The target is the acyl carrier protein of Leeia.

Target sequence: MTDQTILDHIKQILSENFEIEPERVHAGANLFTEFDLDSIDAVELAIGLQKLTGRRIQPQDFKEVRTVGDVIAAVQQLLAA

Starting antibody Fv, each chain numbered sequentially: VH: EVQLVESGGGLVQPDGSLRLSCAVSGYSITSGSYWNWIRQTPGKGLEWVASVTKRGELLYNPSVKGRITISRDGSKNTFYLQMNSLRAEDTAVYYCAKDAIIDFTRMFGVWGQGTLVTVSS VL: DIQLTQSPSSLSASVGDRVTITCRASKSVSILWLNLLNWYQQKPGRAPKLLIYAADSLQSGVPSRFSGSGSGTDFTLTISSLQPEDFATYYCQQSYGEPWTFGQGTKVEIK

In silico complex, binder last:
Amino acid sequence: MTDQTILDHIKQILSENFEIEPERVHAGANLFTEFDLDSIDAVELAIGLQKLTGRRIQPQDFKEVRTVGDVIAAVQQLLAA
Amino acid sequence: EVQLVESGGGLVQPDGSLRLSCAVSGYSITSGSYWNWIRQTPGKGLEWVASVTKRGELLYNPSVKGRITISRDGSKNTFYLQMNSLRAEDTAVYYCAKDAIIDFTRMFGVWGQGTLVTVSS
Amino acid sequence: DIQLTQSPSSLSASVGDRVTITCRASKSVSILWLNLLNWYQQKPGRAPKLLIYAADSLQSGVPSRFSGSGSGTDFTLTISSLQPEDFATYYCQQSYGEPWTFGQGTKVEIK
């Protein structure tokens, strides 16, 4: 799965669950300062990514995640396993 | 730099009313975050009172619901706490605060210096 | 409501001492990898100041002698070498569920 395909799915997750316009979503966008994603949103994001990858999300997969680009990198690591 | 300044505190009679203001500079209150009132008393310590979200949703501690109303004015970049039917237990220092989210964790990141509300007995 | 109970309520210590403050929640404040427990410092006449977020993450500008640990219901704030400026009251605060609640505070006095 390419980084762009992953980004497109992240845009869909953010739009459907958090009402974030897809055009605001880019690799450098900070999840907290730009999108106000909190602990409830983390649960919803994890669910969306499990559906995308077919892989179970582990707590450690998100410990260093701060930007959309970090989410893309975490998804790539899950798929490469 | 984000700054919050409370005003409107003072002495008030029981069953009286008072409106507190929090003037915000360095950040638009309609752009993000929760805008919060937190009070502090010697007996109950720190207590979250109310919040308004960037979308205008109003959140209240059940302990104050029905007597206290939070509101905002985006054109003045100011949010308010209207307190009615005041009681002795409402005597406290009232802080306004902006939340922050870091690593999916919400906290009260920026605080004003507080304004004292005294309800005479 | 989630009650937070701090221990001790107050303590006295010397400059250079290691100080440990605990916070116990009435129910778990952890979800996924997140420990939704924050620590604040308050000096007399001042607003609280954030020290530690998410149980163990140090806020920018806070000295490295402060650290936090814990998960679930049991959390700890540690000051590894107490300094004169650390005289203050310390509060834990949960952001797991509304209403967001604070511990009753721990007053740290310098001998």
């Amino acid at each position: 799965m390419t980084d762009q395909t992953i980004l497109d799915h992240i845009k869909q997750i953010l739009s459907e669950n958090f009402e974030i316009e897809p055009e605001r979503v880019h690799a450098g966008a900070n999840l907290f300062t730009e999108f106000d994603l909190d602990s409830i949103d983390a649960v919803e994001l994890a669910i969306g990514l499990q559906k995308l990858t077919g892989r179970r999300i582990q707590p450690q997969d998100f410990k260093e995640v701060r930007t959309v680009g970090d989410v893309i990198a975490a998804v790539q690591q899950l798929l490469a396993a | 730099e984000v700054q919050l300044v409370e005003s409107g505190g003072g002495l008030v009679q029981p069953d009286g009313s008072l409106r507190l203001s929090c003037a915000v500079s360095g950040y638009s209150i309609t752009s993000g975050s929760y805008w919060n009132w937190i009070r502090q008393t010697p007996g109950k310590g720190l207590e979250w009172v109310a919040s308004v979200t960037k979308r205008g949703e109003l959140l209240y501690n059940p302990s104050v619901k029905g007597r206290i109303t939070i509101s905002r004015d985006g054109s003045k970049n100011t949010f308010y706490l209207q307190m009615n039917s005041l009681r002795a237990e409402d005597t406290a220092v009232y802080y306004c605060a902006k939340d922050a989210i870091i690593d999916f964790t919400r906290m009260f990141g920026v605080w004003g210096q507080g304004t004292l509300v005294t309800v005479s007995s | 409501d989630i009650q937070l109970t701090q221990s001790p309520s107050s303590l006295s210590a010397s400059v250079g001492d290691r100080v440990t403050i605990t916070c116990r929640a009435s129910k778990s404040v952890s979800i996924l990898w997140l420990n939704l427990l924050n620590w604040y410092q308050q000096k007399p006449g001042r607003a609280p100041k954030l020290l530690i977020y998410a149980a163990d993450s140090l806020q920018s500008g806070v000295p490295s002698r402060f650290s936090g640990s814990g998960s679930g219901t049991d959390f700890t704030l540690t000051i590894s070498s107490l300094q004169p400026e650390d005289f203050a009251t310390y509060y834990c605060q949960q952001s797991y569920g509304e209403p967001w609640t604070f511990g009753q505070g721990t007053k740290v006095e310098i001998k």

All structures and binding effects here are computed, and none is measured.

## Design 1

The edits are VH R55→W, VH R106→N and VL L32→E. The arginines pair with target E19 and D38, respectively, and the leucine rests on target A42 and V43. With these edits, the binder is predicted to bind less strongly than the starting design, which remains the incumbent. No reliable pose emerges. Losing two positive charges and adding a negative one probably suits this acidic surface poorly.

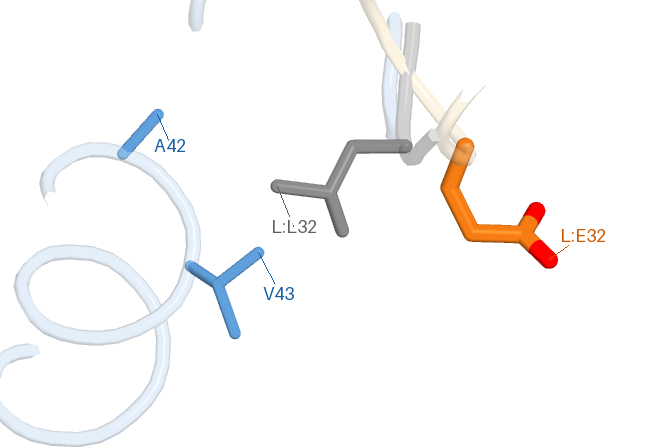
VL L32→E, overlaid on the earlier pose, beside target A42 and V43 (old side chain gray, new orange, target blue). In every panel, a dashed line is a polar contact in that particular model; the text goes by what most predictions agree on, which may be fewer bonds.

## Design 2

VH K54→R and D103→P replace salt-bridge partners of target D36 and R66, respectively. In terms of predicted binding, the pair leaves the binder far inferior to the incumbent. The complex is poorly defined. Arginine retains the charge, but proline removes an ion pair and may distort CDR-H3.

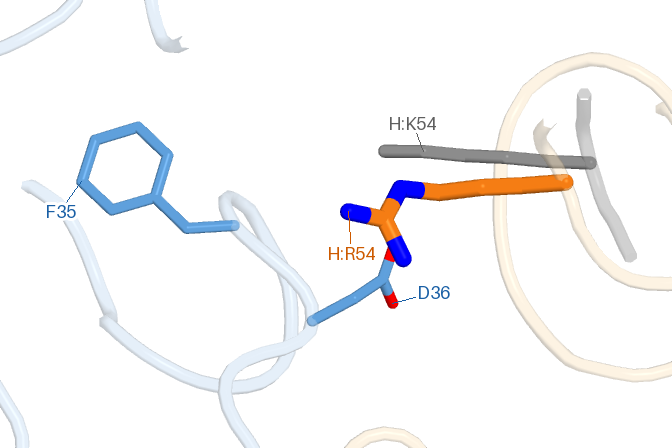
VH K54→R, overlaid on the earlier pose, beside target F35 and D36.

## Design 3

This design combines VH G32→P, VH F104→W and VL W100→Y. G32 grazes target D36, and W100 has no stable contact. F104 lies against target F32, L37, D38 and A42, with a backbone hydrogen bond to S39. The variant is computed to be a far stronger binder and becomes the incumbent.

W104 keeps those contacts, also reaches target L31, F62 and V65, and hydrogen-bonds to the F62 backbone. VH K54 gains a salt bridge with target D41, while CDR-L1 loses some packing. The larger indole plausibly fills a hydrophobic pocket better, although its effect is not isolated.

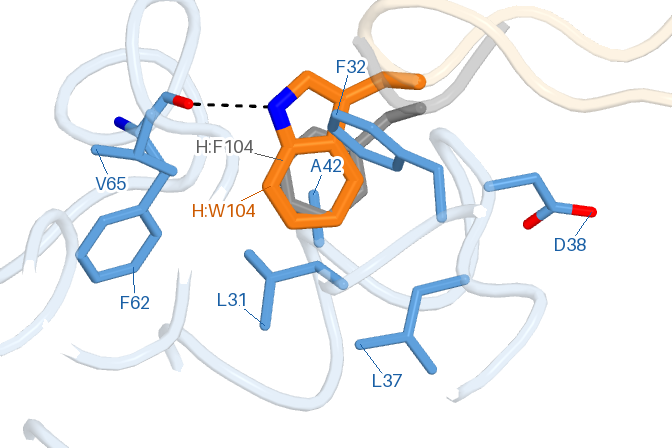
VH F104→W among target L31, F32, L37, D38, A42, F62 and V65.

## Design 4

VH W104→V, VH R106→N and VL W33→E alter the pocket residue, a partner of target D36 and D38, and a ring lying on target P59, Q60 and K63. Calculations indicate that these edits strongly disfavor complex formation. No dependable pose results, plausibly because two large packing surfaces and a charge disappear together.

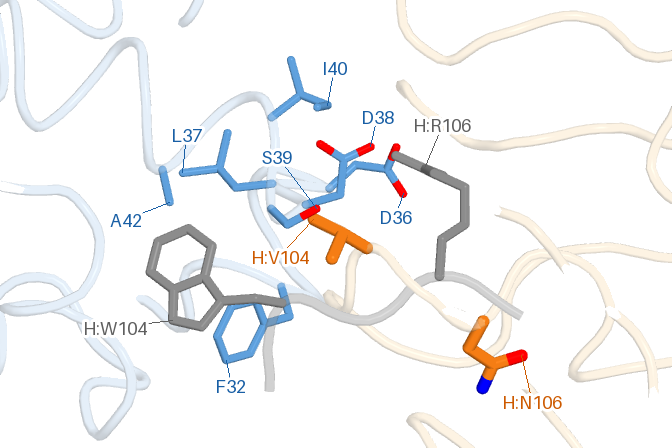
VH W104→V and R106→N, overlaid on the earlier pose, near target F32 and D36–I40.

## Design 5

VH I101→L changes a residue touching target F32 and D36–D38, and VH R106→S replaces the partner of D36 and D38. Predicted binding deteriorates sharply versus the incumbent. The pose is uncertain. Serine cannot form arginine's salt bridges, though leucine's shape may also contribute.

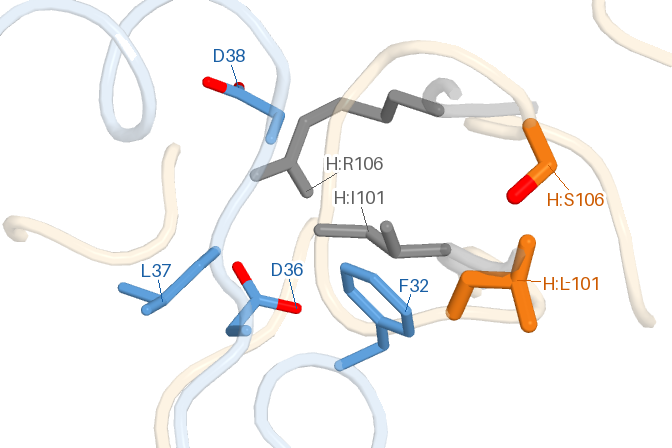
VH I101→L and R106→S, overlaid on the earlier pose, beside target F32 and D36–D38.

## Design 6

The edits are VH D103→E, at the salt bridge with target R66, and VL L36→R, at a light contact with target S39. So edited, the binder is expected to bind far less strongly. It has no reliable placement. Both side chains lengthen and may not fit the available space.

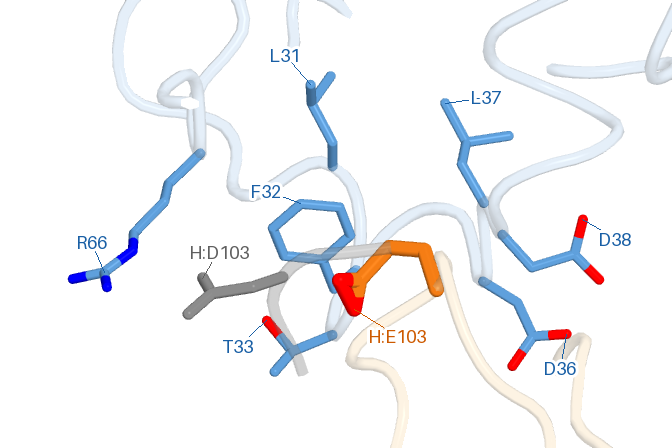
VH D103→E, overlaid on the earlier pose, near target F32 and R66.

## Design 7

VH A100→T changes a residue without stable target contact, and VH I101→V shortens one lying on target F32 and D36–D38. For predicted binding, the pair makes the binder superior to the incumbent, which it replaces. V101 retains target F32 and D36, VH R55 gains packing on target F18, and VH W104 loses packing on S39. These contacts do not clearly explain the gain.

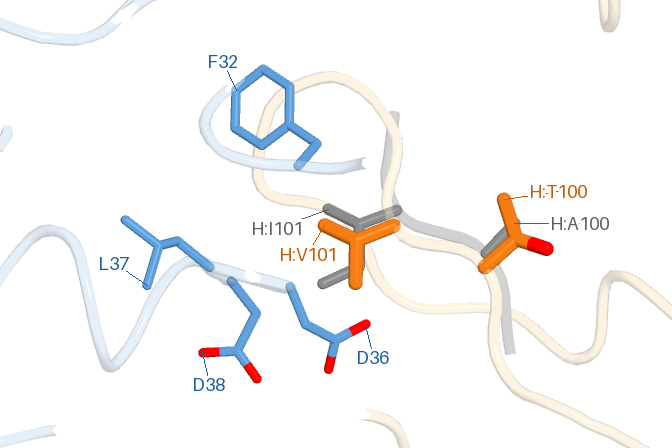
VH I101→V and A100→T near target F32 and D36–D38.

## Design 8

VH S28→T lies outside the stable contacts, while VH R106→Y replaces the partner of target D36 and D38. Set against the incumbent, this variant is a far weaker binder in the model. Neither new residue holds a contact, and VH R55 loses its salt bridge with target E44. Removing the charge beside two aspartates is the likelier cause.

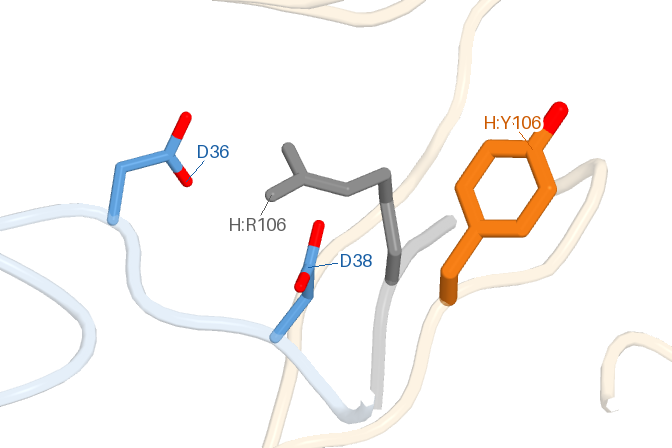
VH R106→Y beside target D36 and D38.

## Design 9

VL L34→F and L36→I replace two leucines that only brush target S39. Calculations indicate that the pair strongly disfavors binding. F34 reaches target A42 and F62, but VH W104 loses target V65, and VH R55 loses F18 and E44. The added bulk may unsettle more valuable VH contacts.

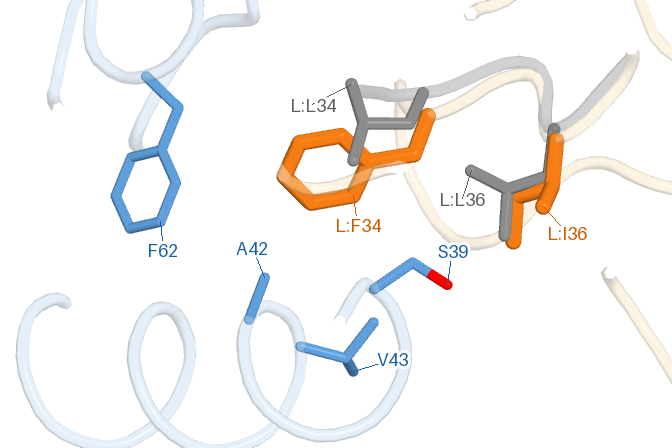
VL L34→F and L36→I near target S39, A42, V43 and F62, with the old binder overlaid on the new pose.

## Design 10

VH S33→R and VL L34→K add positive charge at residues skimming target D36 and S39, respectively. Modelled binding declines versus the incumbent. R33 hydrogen-bonds to the backbone of target T33 and E34 but approaches target R24, and K34 adds no contact. Repulsion and an unpaired charge may outweigh the new bonds.

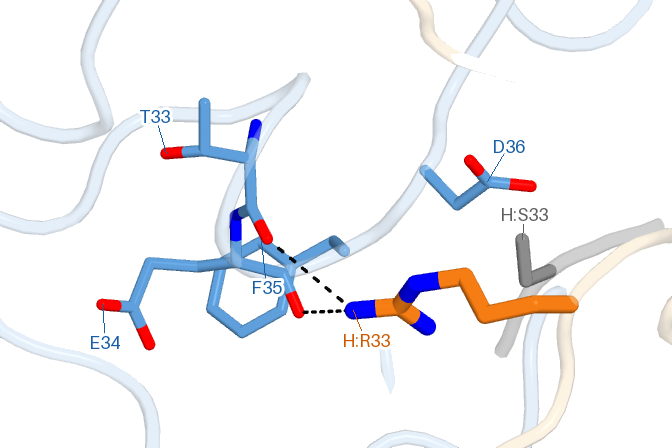
VH S33→R beside target T33–D36.

## Design 11

The edits are VL S30→I, which starts without stable contact, and VL I31→H, where isoleucine grazes target S39 and I40. With both, the binder is predicted to bind more strongly and becomes the incumbent. H31 packs against both residues and hydrogen-bonds to S39, which VH W104 and VL L32 now also contact. I30 makes no stable contact. A polar ring probably suits this serine better than an aliphatic group does.

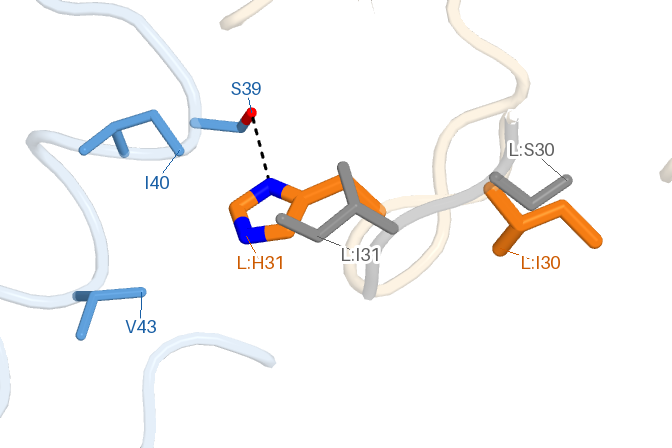
VL I31→H and S30→I near target S39, I40 and V43.

## Design 12

VH P32→Y alters a light contact with target F35 and D36, and VH V101→A trims a residue on target F32, D36 and D38. In predicted binding, the result is inferior to the incumbent. Y32 reaches target E19, but A101 loses D38, and VH K54 and W104 each lose some packing. Alanine may be too small, or proline's rigidity may matter.

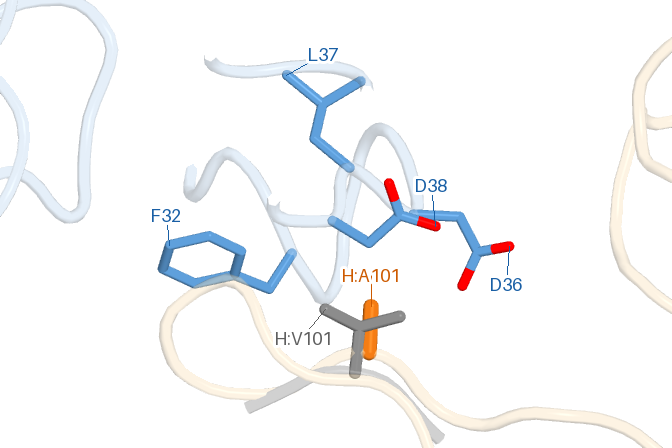
VH V101→A beside target F32 and D36–D38.

## Design 13

VH K54→M replaces a partner of target D36 and D41, and VH R55→I replaces one of N17, F18 and E44. The variant is computed to be a far weaker binder than the incumbent. The pose shifts, leaving M54 against target K51 and I55 without stable contact. The two positive charges probably help orient the antibody.

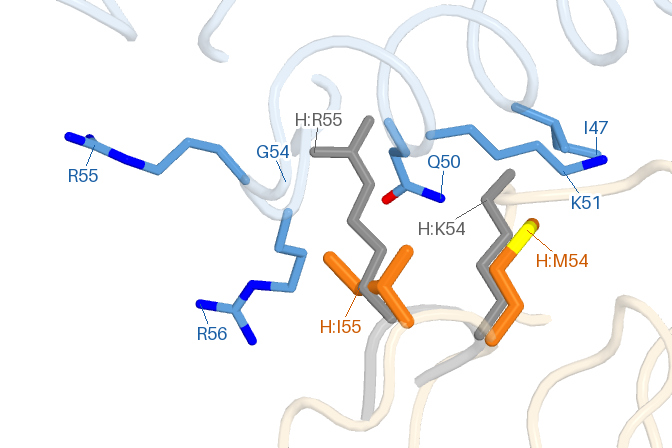
VH K54→M and R55→I near target I47, Q50 and K51, with the old binder overlaid on the new pose.

## Design 14

VH R55→K and R106→K preserve the charges facing target E44 and the D36/D38 pair, respectively. Calculations indicate that complex formation is strongly disfavored. No convincing pose emerges. At one or both sites, arginine's reach and multiple hydrogen-bond donors appear to matter beyond charge.

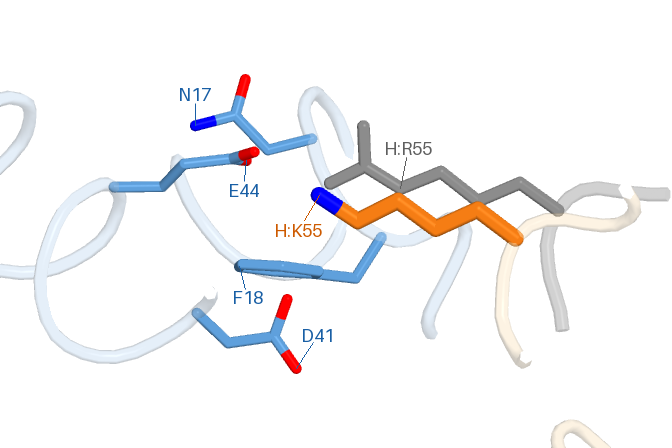
VH R55→K, overlaid on the earlier pose, near target N17, F18, D41 and E44.

## Design 15

VH Y34→N changes a residue brushing target D36 and D38, and VH K54→F replaces the partner of D36 and D41. Predicted binding falls steeply versus the incumbent. The complex is ill defined. Phenylalanine cannot reproduce lysine's polar bonds, and the lost tyrosine may have supported nearby loops.

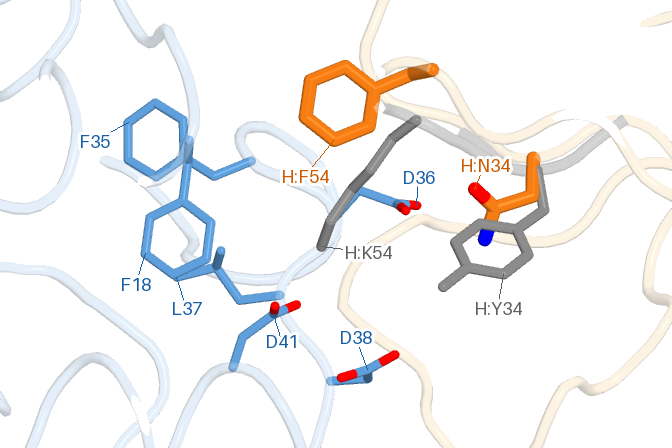
VH K54→F and Y34→N, overlaid on the earlier pose, near target F18, D36, D38 and D41.

## Design 16

VH R106→N replaces the partner of target D36 and D38, while VL L32→R replaces a leucine on target S39 and P59. So edited, the binder is expected to bind far less strongly. No reliable pose forms. Net charge is unchanged, suggesting that its location matters.

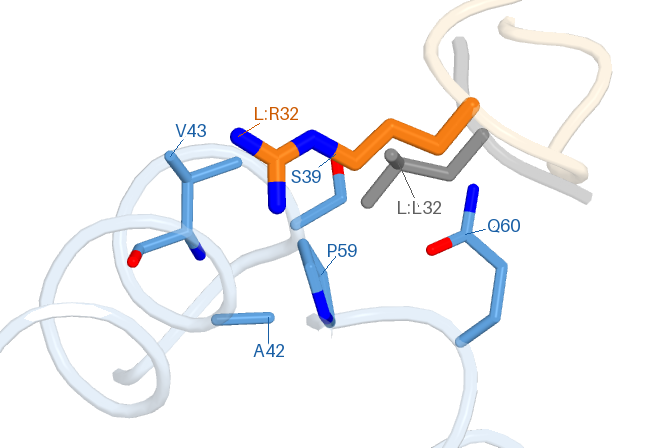
VL L32→R, overlaid on the earlier pose, near target S39, A42, V43 and P59.

## Design 17

VH D103→P, at the contact with target R66, accompanies VL L34→I and L36→E, both at the edge of target S39. For modelled binding, these edits make the binder far inferior to the incumbent. Its placement is uncertain. Plausible causes are the lost salt bridge, backbone strain and a new acid near an acidic surface.

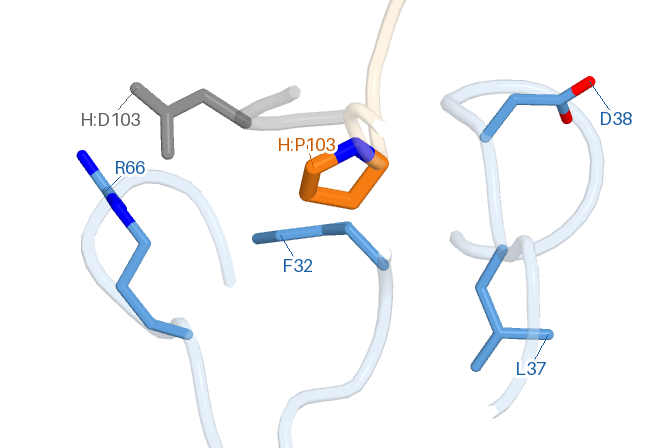
VH D103→P, overlaid on the earlier pose, near target F32, L37, D38 and R66.

## Design 18

VH D103→Y and VL L36→D replace the partner of target R66 and a leucine skimming target S39. The variant is predicted to be a far weaker binder than the incumbent. Y103 rests on R66 without a salt bridge, and VL D36 hydrogen-bonds to S39, but VH R55 loses target F18 and E44. The new hydrogen bond apparently cannot offset the lost ion pairs.

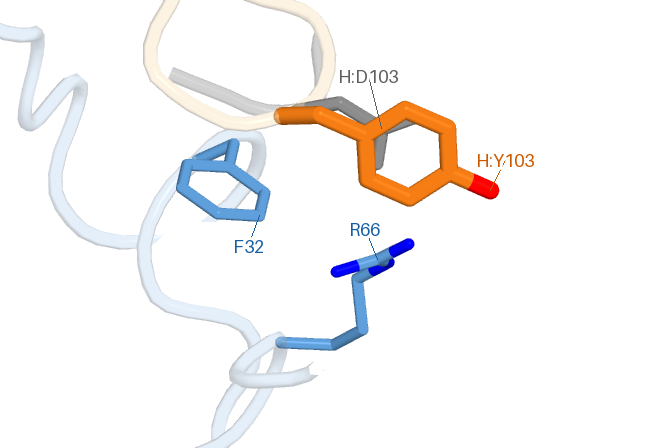
VH D103→Y beside target F32 and R66.

## What the predictions favor

Design 11 is the best overall, with a confidently modelled interface and far stronger predicted binding than the start. It carries VH G32→P, A100→T, I101→V and F104→W, and VL S30→I, I31→H and W100→Y.

Final sequence: VH: EVQLVESGGGLVQPDGSLRLSCAVSGYSITSPSYWNWIRQTPGKGLEWVASVTKRGELLYNPSVKGRITISRDGSKNTFYLQMNSLRAEDTAVYYCAKDTVIDWTRMFGVWGQGTLVTVSS VL: DIQLTQSPSSLSASVGDRVTITCRASKSVIHLWLNLLNWYQQKPGRAPKLLIYAADSLQSGVPSRFSGSGSGTDFTLTISSLQPEDFATYYCQQSYGEPYTFGQGTKVEIK

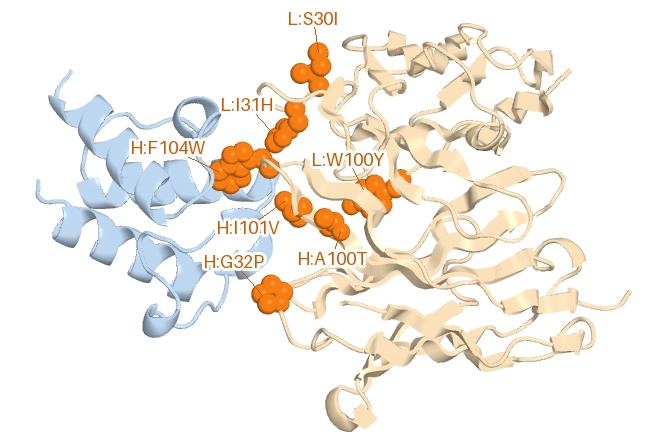
The final complex, with the target pale blue, the binder pale orange and changed side chains as orange spheres.

Because every design combines edits, preferences at single positions are inferences. The predictions favor tryptophan at VH 104, in the pocket lined by target L31, F32, L37, A42, F62 and V65, with a compact valine at VH 101. Around this core they favor precisely matched charges: VH K54 for target D36 and D41, VH R55 for E44, VH R106 for D36 and D38, and VH D103 for R66. CDR-L1 completes the interface with a hydrogen-bonding histidine at VL 31 for target S39, and with VL L32 and W33 packing around target P59.

The predictions argue against replacing those charged residues, even with like-charged ones, and against shrinking VH W104. They also disfavor charge at VL 32–34 or 36, added bulk at VL 34, and a positive group near target R24. Extra contacts appear of little value when they cost established ones.